Client: What surface does the binder cover on this target, phosphoadenosine phosphosulfate reductase from Shimia?

Consultant: Mostly the helices near the end of its chain, where hydrophobic side chains lie among arginines and lysines, plus some adjoining loops. The structures here are predictions, and every outcome is computed from them rather than measured.

Client: Here is the target: MQDSPNGFETPMLGLTKVAWLQQLEQVAQNHGGFEALGTRHWASFVEDKPVLLVTFETIETIQKRGDTGQPLGWELVRELGWSHLSLVSDGETWFRDPAVYAYFDRLADDGFFDEFEEVVFYGAGSCGYAAAAFSIASPDAQVIALQPQATLSPRLTPWDRRFSHSRKVSFEGRYGFAPEMASAADRCFVIYDPKVDHDAMHATLFLRENTVLLPTPYLGDEIEKDLLEMQILFRILVKAGAGTLSRRAFYKLYRARRGHSPYLNRLLDAVNRKKRPFVSALLCANVARRLREPRFLRHLNGLVQAADQGRLAS

And the starting minibinder: MTDEEIEKNMELFLGFVKEGLSEKEISKKLPKAVKDYMLSVANAGDSEDSIIYREVYDIVEEAFAN

In silico complex, binder last:
Amino acid sequence: MQDSPNGFETPMLGLTKVAWLQQLEQVAQNHGGFEALGTRHWASFVEDKPVLLVTFETIETIQKRGDTGQPLGWELVRELGWSHLSLVSDGETWFRDPAVYAYFDRLADDGFFDEFEEVVFYGAGSCGYAAAAFSIASPDAQVIALQPQATLSPRLTPWDRRFSHSRKVSFEGRYGFAPEMASAADRCFVIYDPKVDHDAMHATLFLRENTVLLPTPYLGDEIEKDLLEMQILFRILVKAGAGTLSRRAFYKLYRARRGHSPYLNRLLDAVNRKKRPFVSALLCANVARRLREPRFLRHLNGLVQAADQGRLAS
Amino acid sequence: MTDEEIEKNMELFLGFVKEGLSEKEISKKLPKAVKDYMLSVANAGDSEDSIIYREVYDIVEEAFAN
């Protein structure tokens, strides 16, 4: 038997879906537990310290991310010894499955979450919906949802036509309306770009006394990817697990966007559409001084040249 | 700020950039009104303009804080 002392060090890149699930099961059985939930869902539990991260992800998203091929939460298992409950799906199911409902019912009835000092639910997009929806199983948990949908119930969100295939399952009844389910959380943080209309409309549906809406203008609609690239996603989750996440704490971390090229370029495009050359000059001068952003330097130099030519033409 | 004042301050700013002055040096030479202009635009209204200029202000503000 060739033993790795810690299965969390082994990459899971380049695996077939079947092989990926087999390796997930092997590691999870050695460190907690593993369970198939119907034909399209699985739960992987790693027990360690009494801070629990509950993540919702698709297998496809995990494999596409391209770093380790592992569930997102294994980073915090390796670095901080957190416990991790990974809910994974085959495809974008929204976790609308009676087997998943029964699983969370059992966890709640058995007092599973009561064994932890802090519980954090996390997901993005449809998995953000799921993180919020199933958080009701663990009252007083923290919920971190990136650009979540509130529901795909035709009665509540008929205006969102992006997910017609996903609406073939029912969003009515048990665990169906994520904002109502998340009202049992200590705090529900919703991170979204208000310039992405559908995400803004869903975020409004989350507004409750315990909700913290965190707009990120011009960040776009791939927020998990951007927060990972800015190297702040895990820091946000750590603050949630420490009970120290807040609006102020989030935006302090979010200053990392000042070095994030996709964000800066979206912002410059927006300034230029408004034809405000002084504001554009201020932005470009700041960015070009701090960063290797050739577009910002070229734009600044163009403004300098235009000013010179206007005076020379008089 | 009037359009004329905005244009004058932009030309001064671009002139200082051409001379190679740092942002810190430029902020000492520009009137306080430039900082107040950016902040007033950032905080005014609920339009896309207000959002854009709040984001720009949050990026550049340290250069003009003092």

How do they meet?

Consultant: The binder's first helix lies across target Phe278, Ala281 and Val304. Its fourth runs along target Tyr218, Leu267 and Leu283, with acidic side chains reaching nearby positive charges.

Client: What does I6R/E55P do?

Consultant: The modelled interface deteriorates sharply, and no reliable binding arrangement emerges. Binder Ile6, in the first helix, originally rests on target Phe278. Glu55, in the fourth, pairs with target Arg257 and hydrogen-bonds to Tyr263. Arginine puts charge at a hydrophobic contact, while proline removes the acid and may distort the helix. Either could be responsible.

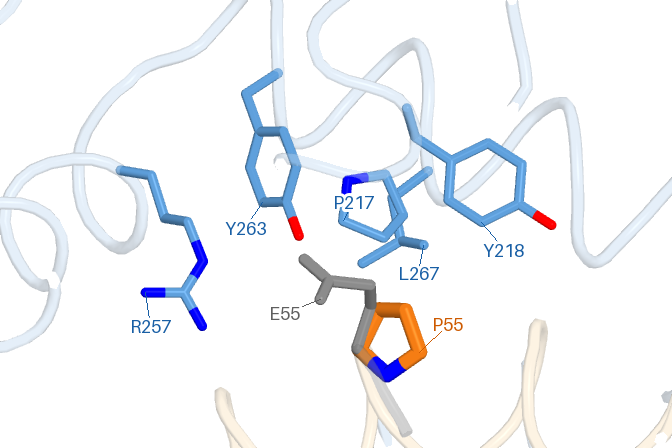
E55P near target Arg257 and Tyr263, with the old side chain gray, the new one orange and target residues blue. The close-ups each come from a single predicted structure, whose polar contacts are dashed; the description keeps to bonds found in a majority of the models.

Client: And E55R alone?

Consultant: Again the modelled interface deteriorates greatly. Arginine still lies against target Pro217 and Leu267, but loses the Tyr263 hydrogen bond and puts positive charge beside Arg257. Trading a salt bridge for repulsion is the likely cost.

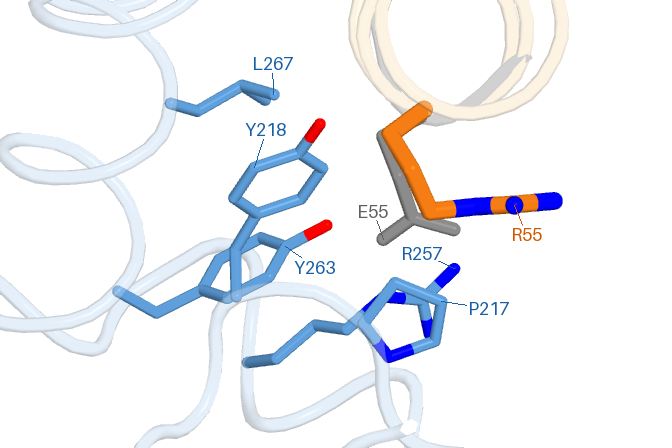
E55R among target Pro217, Arg257, Tyr263 and Leu267.

Client: What about A33S, in the third helix?

Consultant: It improves the modelled interface substantially and becomes the best design so far. Neither alanine nor serine keeps contact with the target. Elsewhere, binder Asp58 gains a backbone hydrogen bond with target Arg255 and binder Tyr53 leaves Arg276, but the contacts offer no clear explanation.

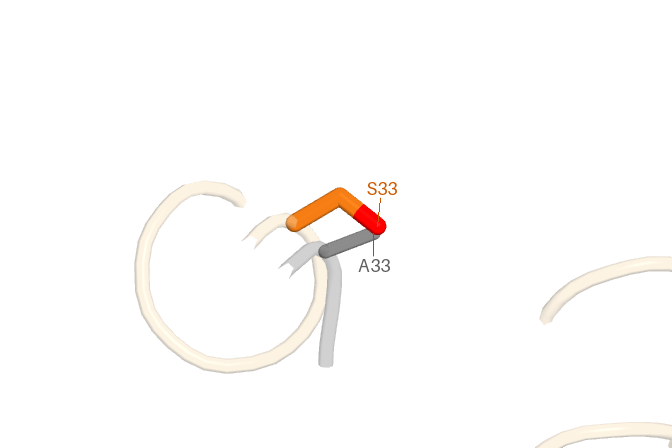
A33S, with no target residue near enough to draw.

Client: With Ser33 kept, how does I26Y/E48A fare?

Consultant: The modelled interface deteriorates badly. Position 26, in the second helix, only grazes the target with either side chain. Glu48, in the fourth, has a salt bridge to target Lys195 and a hydrogen bond to Tyr218, and alanine can make neither. That loss is a plausible cause, though the bulkier tyrosine may contribute.

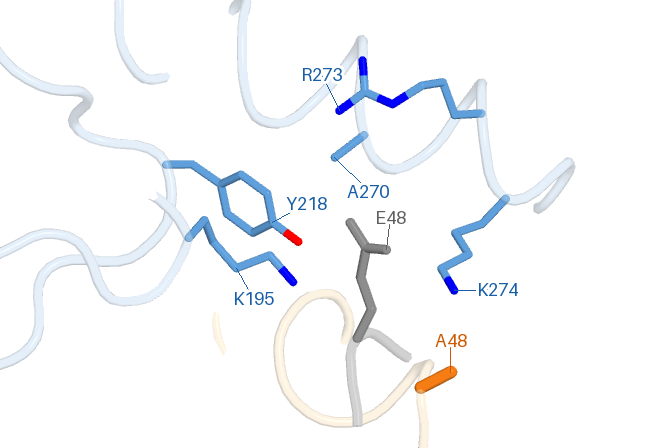
E48A near target Lys195, Tyr218 and Lys274.

Client: What happens with E55R on the Ser33 design?

Consultant: A steep deterioration of the modelled interface follows. Where glutamate engages target Arg257 and Tyr263, arginine leaves the complex without a dependable pose, consistent with this site preferring an acid.

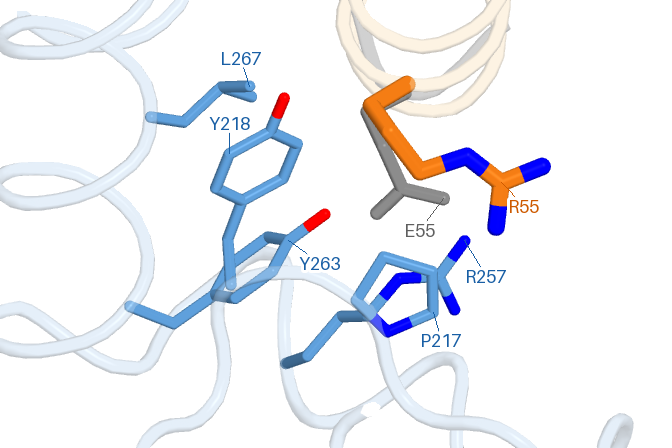
E55R beside target Arg257 and Tyr263.

Client: How about E7Q/K24E?

Consultant: The modelled interface improves, making this the best design so far. Glu7, in the first helix, only brushes the target's tail. Glutamine settles against Ala313 and Ser314, hydrogen-bonding to Ser314 and the backbone of Leu312. Its amide can donate hydrogen bonds, which glutamate ordinarily cannot. Position 24, in the second helix, has no lasting contact either way. Gln7 is the more visible explanation, but the edits are not separated, and both carry forward.

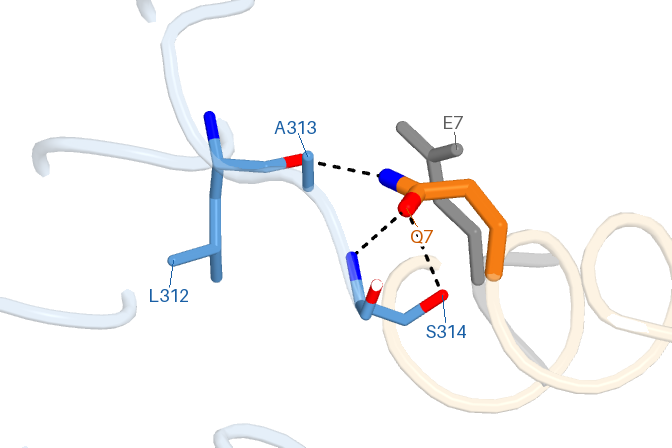
E7Q beside target Leu312, Ala313 and Ser314.

Client: What comes of E11V/L14W, both in the first helix?

Consultant: The modelled interface deteriorates markedly. Valine gives up Glu11's faint touch on target Leu312. Leu14 fits against target Ala281, Leu303 and Val304, whereas tryptophan leaves Val304 and spreads to Pro277, Ala307 and Leu312. Binder Ile6 also loses target Phe278, so the large ring may disturb how the helix sits.

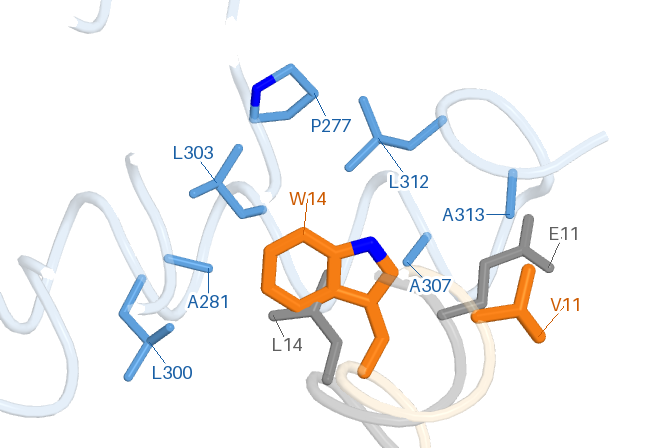
L14W and E11V near target Pro277, Ala281, Leu303 and Leu312.

Client: And E11K/I59R?

Consultant: Here the modelled interface deteriorates heavily. Lys11 has no stable contact. Ile59, in the fourth helix, nestles against target Tyr263 and Leu283 and has a backbone hydrogen bond with Arg258; arginine keeps none of this. A long positive side chain probably suits that hydrophobic, arginine-bordered spot poorly, though Lys11 may share the blame.

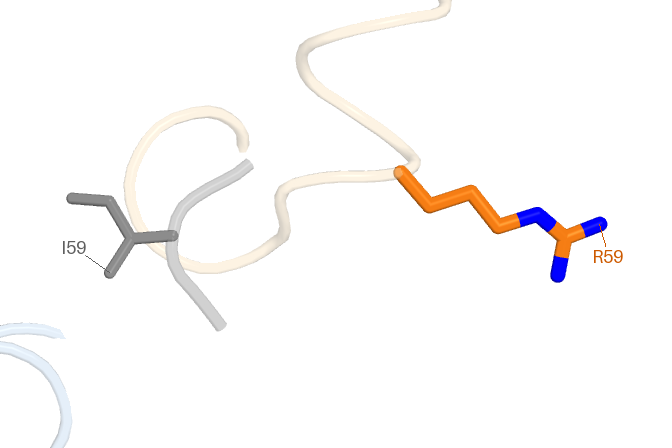
I59R, with the old binder overlaid on the new pose and no target residue near enough to draw.

Client: What does N43D do, in the third helix?

Consultant: It brings a large deterioration in the modelled interface. Neither residue holds a target contact. Binder Ile51 loses target Tyr218 while other contacts form, leaving the drop unexplained.

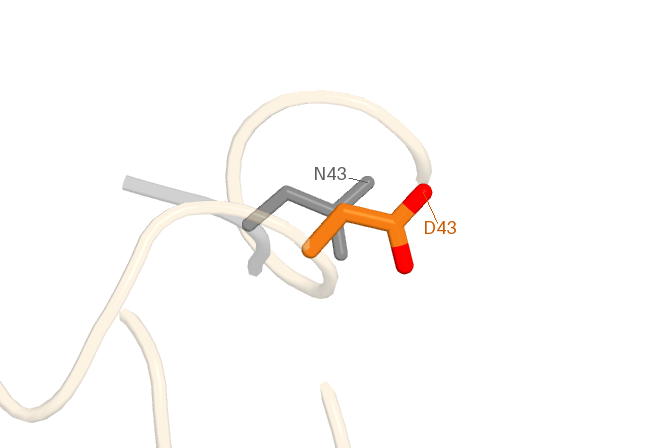
N43D, with no target residue in drawing range.

Client: How does M10K/D49E turn out?

Consultant: The modelled interface deteriorates severely. Met10, in the first helix, lies against target Pro277, Phe278, Leu312 and Ser314, and lysine loses them all. In the fourth helix, Glu49 preserves Asp49's salt bridge to target Arg276. That points toward the lost hydrophobic packing, without isolating it.

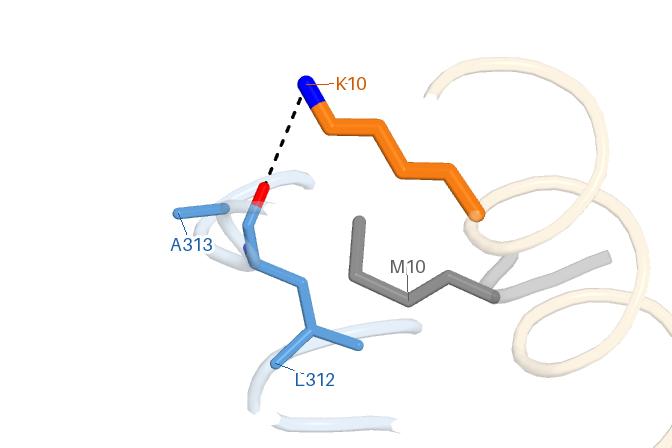
M10K near target Leu312 and Ala313, with the old binder overlaid on the new pose.

Client: And E19Q, in the first helix?

Consultant: The modelled interface deteriorates, though more moderately. The edit removes a negative charge, but neither side chain steadily touches the target, so the contacts give no reason.

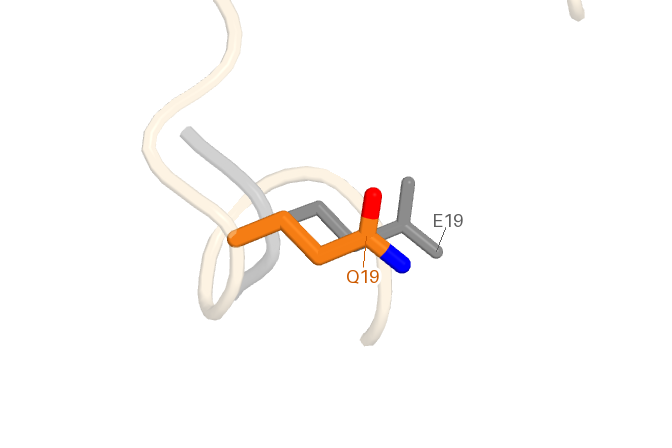
E19Q, with no target residue close enough to show.

Client: What about Q7D?

Consultant: With this edit the modelled interface deteriorates considerably. Aspartate still hydrogen-bonds to target Ser314 but loses glutamine's bond to the Leu312 backbone. Since glutamate also misses that bond, the tail seems to prefer a neutral donor to an acid.

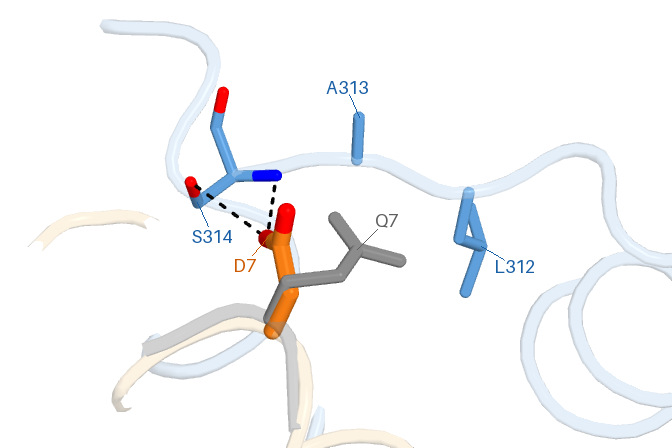
Q7D against target Leu312, Ala313 and Ser314.

Client: How does I59W compare?

Consultant: The modelled interface deteriorates by a wide margin. Tryptophan loses isoleucine's contacts with target Arg258, Tyr263 and Leu283, and the binder shifts position. Hydrophobicity alone seems insufficient: like arginine, tryptophan may be too large here.

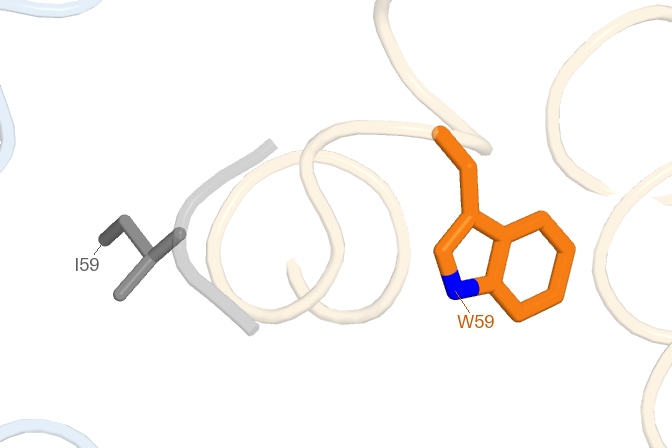
I59W, with the old binder overlaid on the new pose and no target residue within drawing range.

Client: What is the result of D36E/A63L?

Consultant: An improvement in the modelled interface makes it the best design so far. Position 36, in the third helix, stays out of steady contact. In the fourth, leucine just reaches target Leu282, which alanine does not, and binder Tyr53 regains target Arg276. The added hydrophobic contact may help, but it is faint, and neither edit can be credited alone. Both are kept.

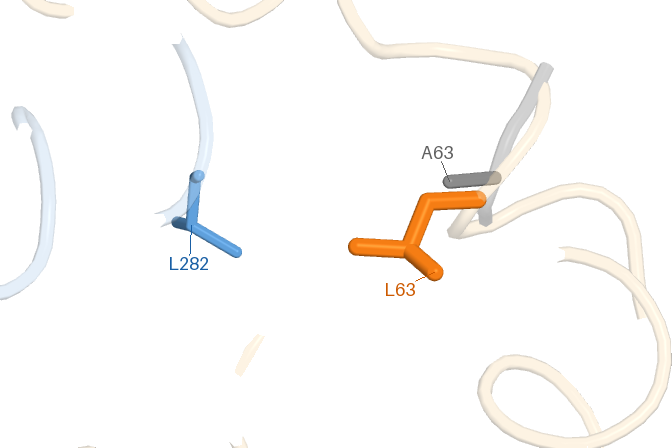
A63L beside target Leu282.

Client: And E61D, in the fourth helix?

Consultant: The modelled interface is essentially unchanged. Both acids form a salt bridge with target Arg255, whose flexibility may accommodate either length. Glu61 stays.

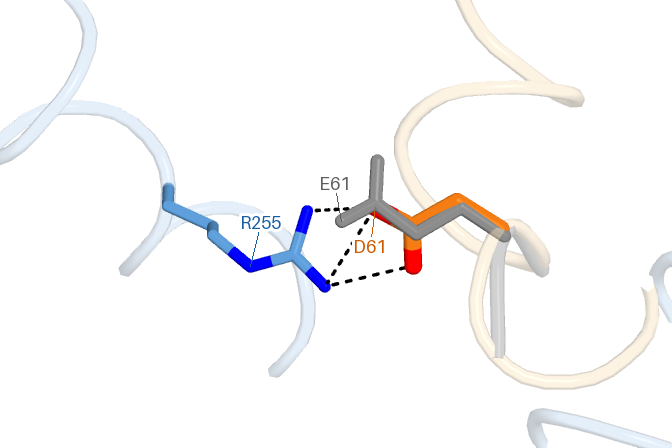
E61D beside target Arg255.

Client: What does L14G/D58E do?

Consultant: The modelled interface deteriorates strongly. Glycine gives up Leu14's packing on target Ala281 and Leu303, barely reaches Val304, and may weaken the first helix. In the fourth, Glu58 keeps the backbone hydrogen bond with target Arg255 but moves Asp58's salt bridge from Arg257 to Arg255. Either could matter, although the tryptophan and glycine designs together suggest that position 14 needs a medium-sized side chain.

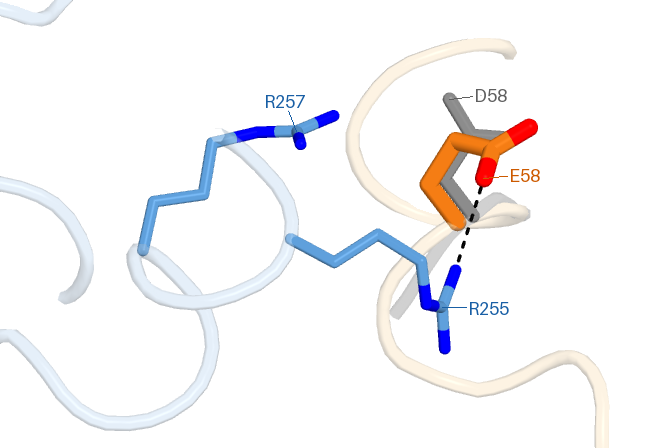
D58E near target Arg255 and Arg257.

Client: Which design is best overall?

Consultant: The one carrying E7Q/K24E/A33S/D36E/A63L. Its modelled interface is confidently predicted and much improved over the start.

Its sequence is: MTDEEIQKNMELFLGFVKEGLSEEEISKKLPKSVKEYMLSVANAGDSEDSIIYREVYDIVEELFAN

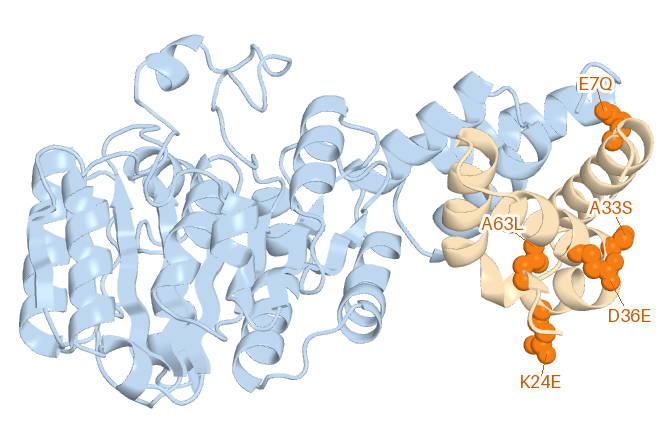
The final complex, with the target pale blue, the binder pale orange and side chains that differ from the start as orange spheres.

Client: So what does this target want from a binder?

Consultant: The predictions favor hydrophobic side chains of suitable size, bordered by acids. On the binder's first helix, Ile6, Met10 and Phe13 cover target Phe278, Leu14 fits against Leu303 and Val304, and Gln7 offers a neutral amide to the tail. On the fourth, Ile52, Val56 and Ile59 cover the stretch including target Tyr218, Leu267 and Leu283.

They also favor binder Glu55 and Asp58 facing target Arg257, Glu48 facing Lys195, and either acid at binder positions 49 and 61, facing Arg276 and Arg255. Ser33 is worth keeping, although its benefit is unexplained.

The clearest things to avoid are arginine at binder position 55, aspartate at 7 or 43, tryptophan at 59 and, less strongly, glutamine at 19. Paired edits also argue, less certainly, against positive charge at 6, 10 or 59, proline at 55, alanine at 48, and either a very large or an absent side chain at 14.